# Shaping an antibody against a Stenotrophomonas zinc-finger protein

The target was a Stenotrophomonas protein containing a transcription factor zinc-finger domain, and the sequence used may cover only one domain. Its site combined cysteines, many acidic side chains and some hydrophobic surface.

Target sequence: MICPRCEQGEVLKAQVKERGVQIFVCDECDAVWFSFAAIGVSPFRDLERYLEEISVAPSWESISVDRHE

Starting antibody Fv: VH: QVQLVQSGAEVKKPGSSVKVSCKASGGSFRNSAISWVRQAPGQGLEWMGGIVVRFGTTNYAQKFQGRVTITADESTSTAYMELSSLRSEDTAVYYCARRFLGLLGLRLGVPKRGFIWGQGTTVTVSS VL: QSALTQPASVSASPGQSITISCTGTSSDIGDDNTVSWYQQHPGKAPKLLIFDDSKRRSGVSHRFSGSKSGNTASLTISGLQAEDEADYYCASPLSDPEWVFGTGTKVTVL

The two are predicted to dock like this:
Amino acid sequence: MICPRCEQGEVLKAQVKERGVQIFVCDECDAVWFSFAAIGVSPFRDLERYLEEISVAPSWESISVDRHE
Amino acid sequence: QVQLVQSGAEVKKPGSSVKVSCKASGGSFRNSAISWVRQAPGQGLEWMGGIVVRFGTTNYAQKFQGRVTITADESTSTAYMELSSLRSEDTAVYYCARRFLGLLGLRLGVPKRGFIWGQGTTVTVSS
Amino acid sequence: QSALTQPASVSASPGQSITISCTGTSSDIGDDNTVSWYQQHPGKAPKLLIFDDSKRRSGVSHRFSGSKSGNTASLTISGLQAEDEADYYCASPLSDPEWVFGTGTKVTVL
């Protein structure tokens, strides 16, 4: 899915490794949604700010991208 | 939604300075690399310099080194470009252009995104 | 850093296809540098069409396609329409935030 915020990135299904929280994150601009239905409908969060709020290191290495159908 | 709005047109005398503002909306300003690009009448696009907002780090084209200063204010989501010692050949439209630079972008090292442009600011330098 | 080389102008009739080249050095355009393409109508700001060599920005017509081979990037406009008459620029990053732009190509629809 093309990111509705930056119009250039792909929104990936991913997890925050240390918390097991599922997120949908743009691979270009770091916009985050918490469900597929929310993408482009609900306000997004910034990945760095979200990770800081839940006390996870603000690094892409804290994220694992889902590759399964 | 992603939008850059620049300050209005300016008429300046040679030897003076101009400061153009660029207000960003539609996302985290901190996750921006802001470039300034000018276009003289009938000419192409010329990169002047830019800033990585998160770190405040700047880079300037050699042609403008010493005359251009680029800054960013996260509290107002606004970038600025100041060009000093103006000459008639500095008459141009000045654009700010934004590229997103989030945590993944910082890791990858090679920019893969293009610019979203402000509307431009006409600066006329005449004696 | 020198500008990327583009043809000054290209023209064709409606419905035809055109290709605009953008040539640099390996330090400007190569395997590790990505190219973006911008459309600029008279009196307006540039508009992003293509990024990452060949990816279309959301909402850009599939008539626009980008490619890159060696030190040359190409923008192809198929099914040329009157509204495609504009100036076209390529750009490539050198480092953040440093960029280089092409010399520009004026497209005329006959």

Antibody residues are labelled heavy or light, and all others belong to the target. Numbering is sequential along each chain. Initially, the CDR-H3 loop touched Cys6, Gln8, Glu28, Cys29, Asp30, Glu48 and Trp60, while the light chain met Glu7 and Gln8. Every structure and binding effect here was computed rather than measured.

## 1. Heavy N31I/F100Q/R107H

Heavy Phe100 rested against Cys6 and Cys29, heavy Asn31 grazed Cys29 and Glu48, and heavy Arg107 had no stable partner. The design scored below the starting antibody, which remained the running best. No reliable pose emerged, though polar glutamine may have covered the cysteines less well than a ring.

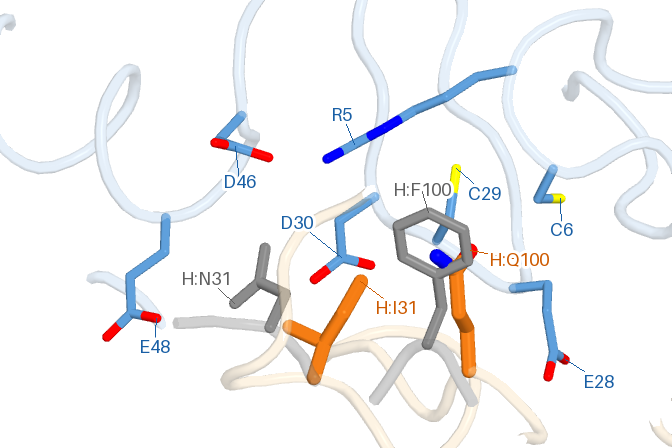
Heavy F100Q and N31I near target Cys6, Cys29 and Glu48, with old side chains gray, new ones orange and target residues blue. Dashes in these pictures mark polar contacts in a single prediction; the text counts only contacts that most of the models share.

## 2. Heavy F100E/K112H

Glutamate replaced the ring over the cysteines, and histidine replaced heavy Lys112, which made no lasting contact. The pair was predicted to be deleterious. Its binding geometry was uncertain, but an added negative charge near Glu28 could have been repelled.

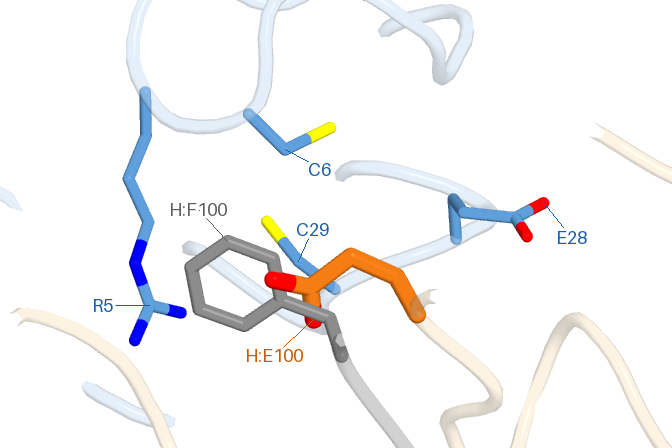
Heavy F100E beside target Cys6, Glu28 and Cys29.

## 3. Heavy R107W/G114A

Heavy Arg107 lacked a steady contact, while heavy Gly114 hydrogen-bonded to Gln8 through its backbone. This design was predicted to bind far more tightly and became the running best.

Heavy Trp107 lay against Leu47, Pro58, Ser59 and Trp60, and heavy Ala114 kept the Gln8 bond. Light Arg57 and light Ser58 lost their packing against Glu7, and the serine also lost its backbone bond there. Burying a broad indole ring on a mostly nonpolar patch probably outweighed those losses, although the alanine may also have contributed.

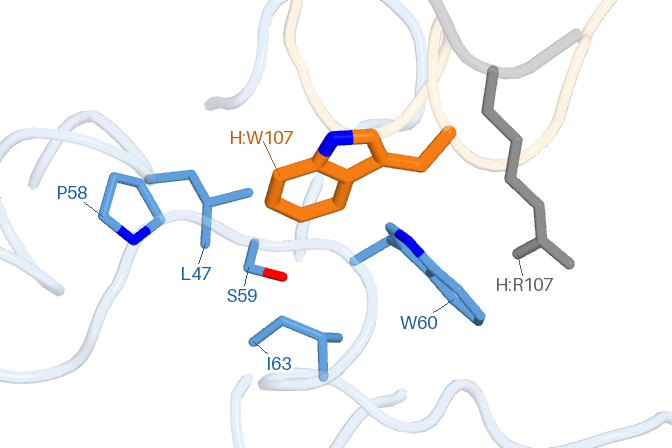
Heavy R107W by target Leu47, Pro58, Ser59 and Trp60, with the old binder overlaid on the new pose.

## 4. Heavy R99N/F100L/G102S

In the new running best, heavy Arg99 brushed Glu28, heavy Phe100 covered Cys6, Glu28 and Cys29, and heavy Gly102 shared a backbone-to-backbone hydrogen bond with Glu28. These replacements were expected to hurt badly. The complex could not be modelled confidently, so lost charge, reduced packing and a disturbed loop turn all remained possible causes.

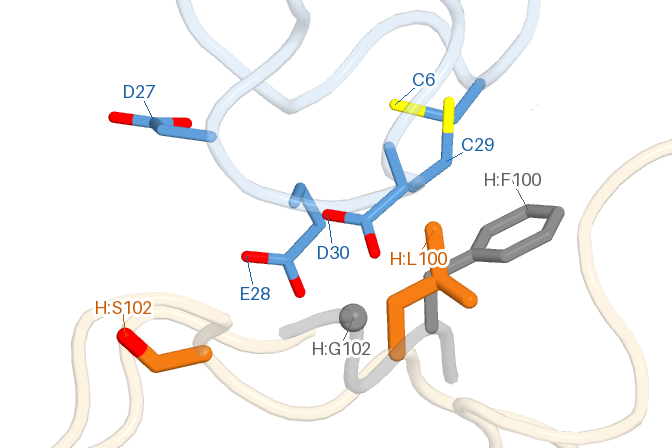
Heavy F100L and G102S, overlaid on the earlier pose, near target Cys6, Glu28 and Cys29.

## 5. Heavy L104F/A114G

Heavy Leu104, originally against Trp60, now sat on Val25 and Asp27 with its backbone bonded to Asp30. Heavy Ala114 bonded to Gln8. The design scored far below the running best and gave no dependable pose. Phenylalanine may have been too bulky, or restoring glycine may have loosened the loop.

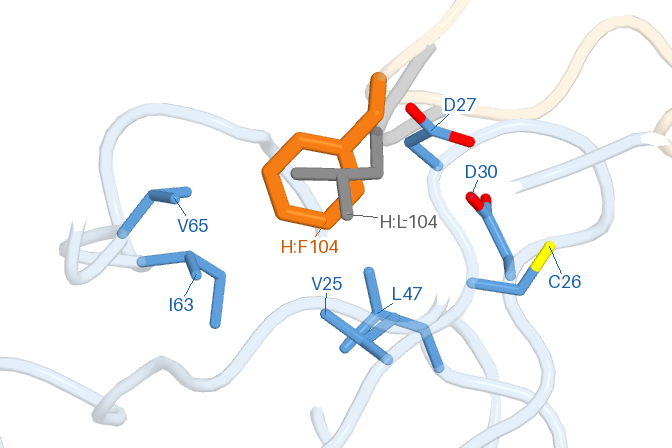
Heavy L104F among target Val25, Asp27 and Asp30.

## 6. Heavy F100D/G105K

Charged residues replaced heavy Phe100, which covered the cysteines and Glu28, and heavy Gly105, whose backbone paired with that of Asp27. The result was expected to be a much weaker binder. Its contacts were unresolved. Aspartate plausibly suited the cysteine patch poorly, and lysine may have crowded the backbone pairing despite its complementary charge.

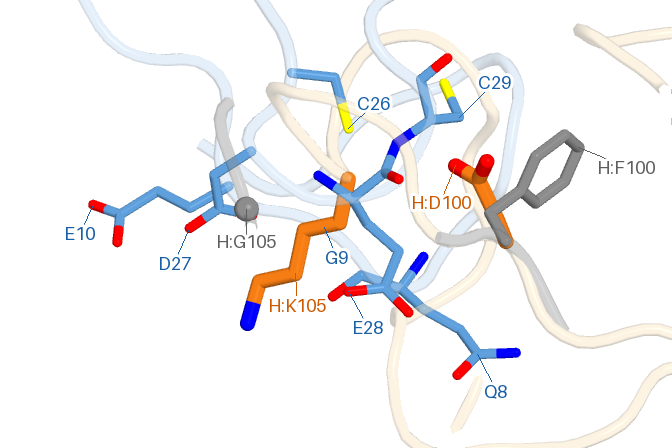
Heavy G105K and F100D, overlaid on the earlier pose, near target Asp27, Glu28 and Cys29.

## 7. Heavy S28M/G102D

Heavy Ser28 in CDR-H1 leaned on Asp46, and heavy Gly102 bonded to the Glu28 backbone. Replacing both was predicted to be strongly deleterious. With no trustworthy pose, one can only suspect that methionine was too large or that aspartate was unwelcome beside Glu28 and Asp30.

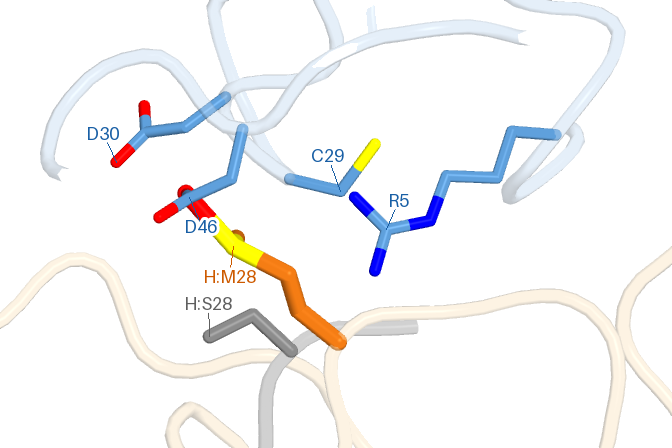
Heavy S28M near target Arg5 and Asp46.

## 8. Heavy G27E/F100V/A114P

Heavy Gly27 skimmed Arg5, heavy Phe100 covered the cysteine patch, and heavy Ala114 bonded to Gln8. This combination scored far below the running best.

Heavy Glu27 gained a salt bridge to Arg5 and heavy Gln1 a hydrogen bond to Glu7, while the valine and proline kept their predecessors' partners. However, heavy Trp107 lost Leu47 and light Phe51 lost Gln8. The new polar contacts may not have repaid the lost packing, since water competes for such groups.

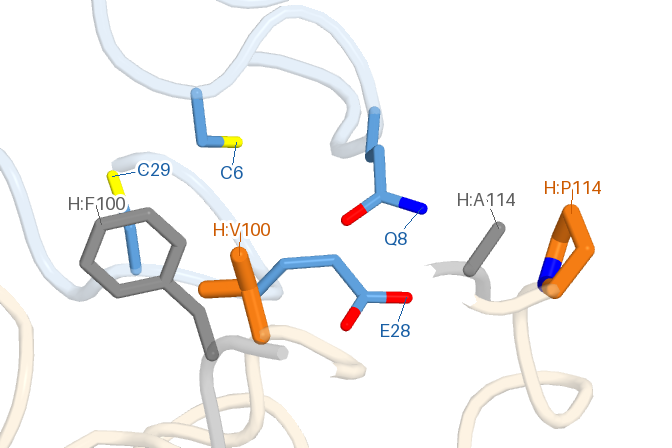
Heavy F100V and A114P with target Cys6, Gln8, Glu28 and Cys29.

## 9. Heavy G102V and light F51L

Heavy Gly102 paired with the Glu28 backbone, and light Phe51, a framework residue, pressed against Gln8. The variant was predicted to bind far more weakly, and its placement was uncertain. Serine, aspartate and valine at heavy position 102 had now all accompanied large losses, suggesting a need for glycine's small size or flexibility, though none was tested alone.

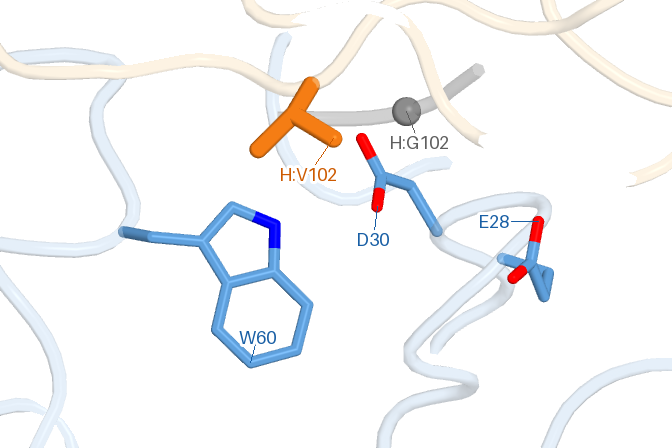
Heavy G102V near target Glu28, Asp30 and Trp60.

## 10. Heavy R30S/F100Y/L104V

Heavy Arg30 formed a salt bridge with Glu48, heavy Phe100 lay on the cysteine patch, and heavy Leu104 contacted Val25, Asp27 and Asp30. Together the replacements were expected to hurt. Tyrosine and valine preserved the old contacts, but heavy Ser30 found no stable partner. The missing salt bridge was the most visible explanation, although the tyrosine hydroxyl could also have carried a cost.

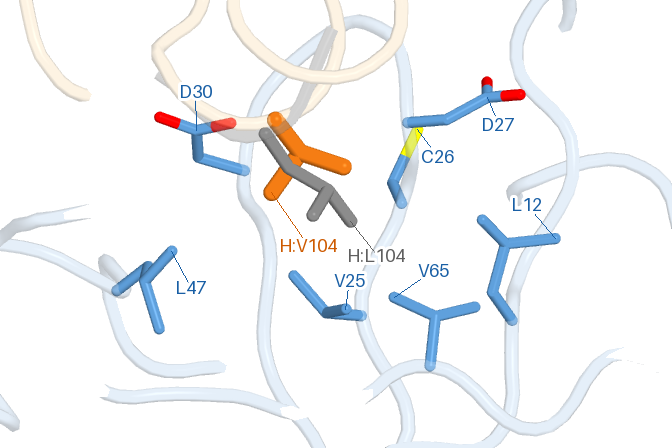
Heavy L104V beside target Val25, Asp27 and Asp30.

## 11. Heavy S28A/L104Q and light R57L

Heavy Ser28 touched Asp46, heavy Leu104 occupied its site by Val25, and light Arg57 in CDR-L2 paired with the charge of Glu7. The design was expected to be a far weaker binder.

Heavy Ala28 scarcely reached Asp46, and light Leu57 met Glu7 without a salt bridge. Heavy Gln104 moved to Trp60, and the backbone bonds from heavy Gly102 and heavy Gly105 disappeared. Heavy Leu103 picked up Leu47 and Pro58, while heavy Trp107 exchanged Leu47 for Glu61. A polar residue in a nonpolar site may have shifted the whole loop.

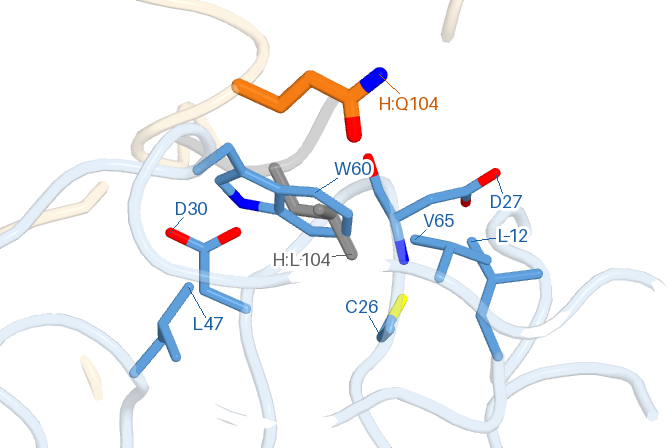
Heavy L104Q with target Asp27, Asp30 and Trp60.

## 12. Heavy F100V/P111E

Heavy Phe100 covered the cysteines and Glu28, which heavy Pro111 touched only lightly. Predicted binding was much weaker, and no convincing pose was found. Valine offered less surface, while glutamate may have both relaxed the loop and repelled Glu28.

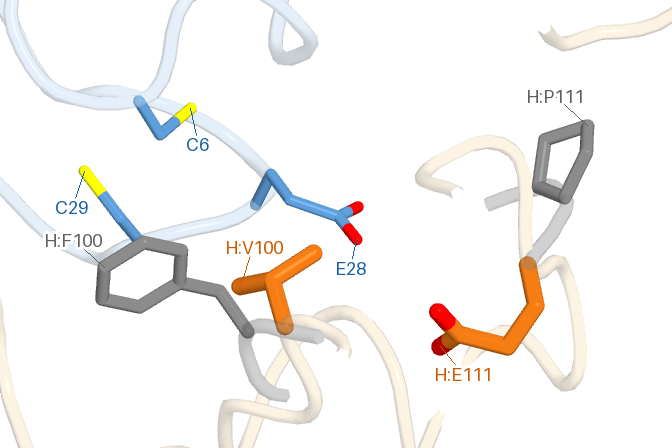
Heavy F100V and P111E, overlaid on the earlier pose, by target Cys6, Glu28 and Cys29.

## 13. Heavy L104V/L108F and light R57K

Heavy Leu104 contacted Val25, Asp27 and Asp30, heavy Leu108 rested on Val65, and light Arg57 formed a salt bridge with Glu7. These replacements were predicted to be beneficial, and all were carried into the new running best.

Heavy Val104 and light Lys57 retained those interactions. Heavy Phe108 stayed on Val65 and added a backbone hydrogen bond to Arg67, while heavy Gly105 lost its bond to Asp27. The larger ring may have seated the loop better, but its effect could not be separated from the others.

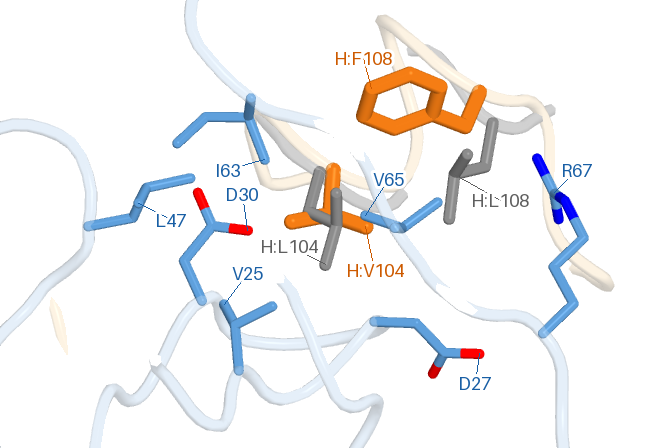
Heavy L104V and L108F near target Val25, Asp27, Val65 and Arg67.

## 14. Heavy G105A and light W99Q

Heavy Gly105 now only grazed Asp27, and light Trp99 in CDR-L3 had no persistent target contact. The design scored above the running best and took its place. Heavy Ala105 still just brushed Asp27, and light Gln99 gained no partner, although heavy Ser28 acquired a backbone hydrogen bond to Asp46. Contacts at the replaced positions did not explain the gain.

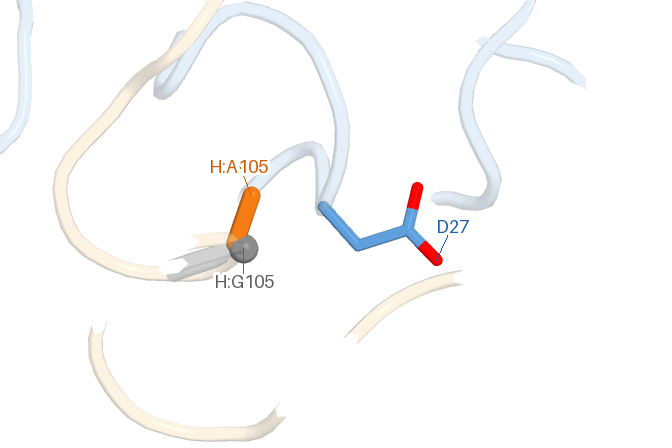
Heavy G105A next to target Asp27.

## 15. Heavy W107L and light T34V

Heavy Trp107 by now spanned Leu47, Pro58, Ser59, Trp60 and Ile63, whereas light Thr34 in CDR-L1 had no steady partner. The pair was expected to hurt greatly and was not kept. Heavy Leu107 reached only Ser59 and Trp60, and a new bond from heavy Arg113 to the Gln8 backbone did not compensate. Leucine was probably too small for the patch, though the light-chain replacement may have mattered too.

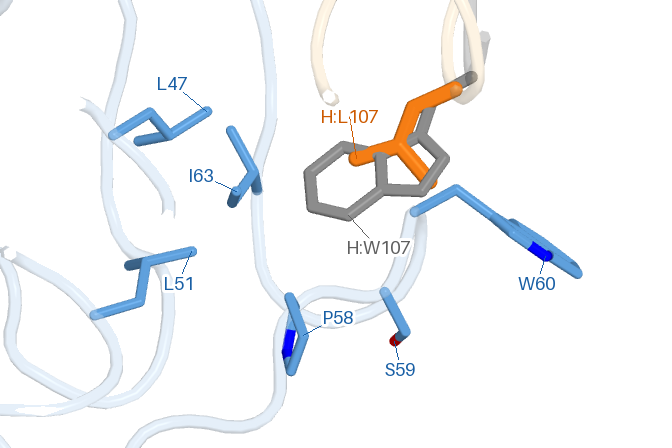
Heavy W107L among target Leu47, Pro58, Ser59, Trp60 and Ile63.

## The resulting antibody

Design 14 was the overall best, carrying heavy L104V/G105A/R107W/L108F/G114A and light R57K/W99Q. It scored far above the start and had a confidently predicted interface.

Final sequence: VH: QVQLVQSGAEVKKPGSSVKVSCKASGGSFRNSAISWVRQAPGQGLEWMGGIVVRFGTTNYAQKFQGRVTITADESTSTAYMELSSLRSEDTAVYYCARRFLGLVALWFGVPKRAFIWGQGTTVTVSS VL: QSALTQPASVSASPGQSITISCTGTSSDIGDDNTVSWYQQHPGKAPKLLIFDDSKRKSGVSHRFSGSKSGNTASLTISGLQAEDEADYYCASPLSDPEQVFGTGTKVTVL

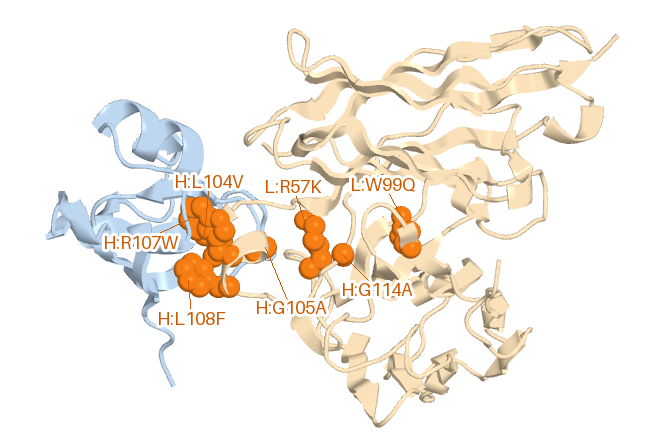
The final complex, with the target pale blue, the antibody pale orange and side chains differing from the start as orange spheres.

## What the predictions favored

CDR-H3 carried most of the modelled interface. The predictions favored tryptophan at heavy 107 for the patch around Leu47 and Trp60, phenylalanine at heavy 100 over the cysteines, and phenylalanine at heavy 108 against Val65. They also favored an aliphatic residue at heavy 104, glycine at heavy 102, and alanine at heavy 105 and 114.

Positive side chains complemented the surrounding acids: heavy Arg30 and heavy Arg54 met Glu48, heavy Arg99 met Glu28, heavy Arg113 met Asp27 and Glu28, and light Lys57 met Glu7.

Because replacements always came in groups, these preferences remained inferences. The predictions argued against shrinking the aromatic anchors, adding acidic residues to CDR-H3, removing salt bridges, or placing an aromatic or polar side chain at heavy 104.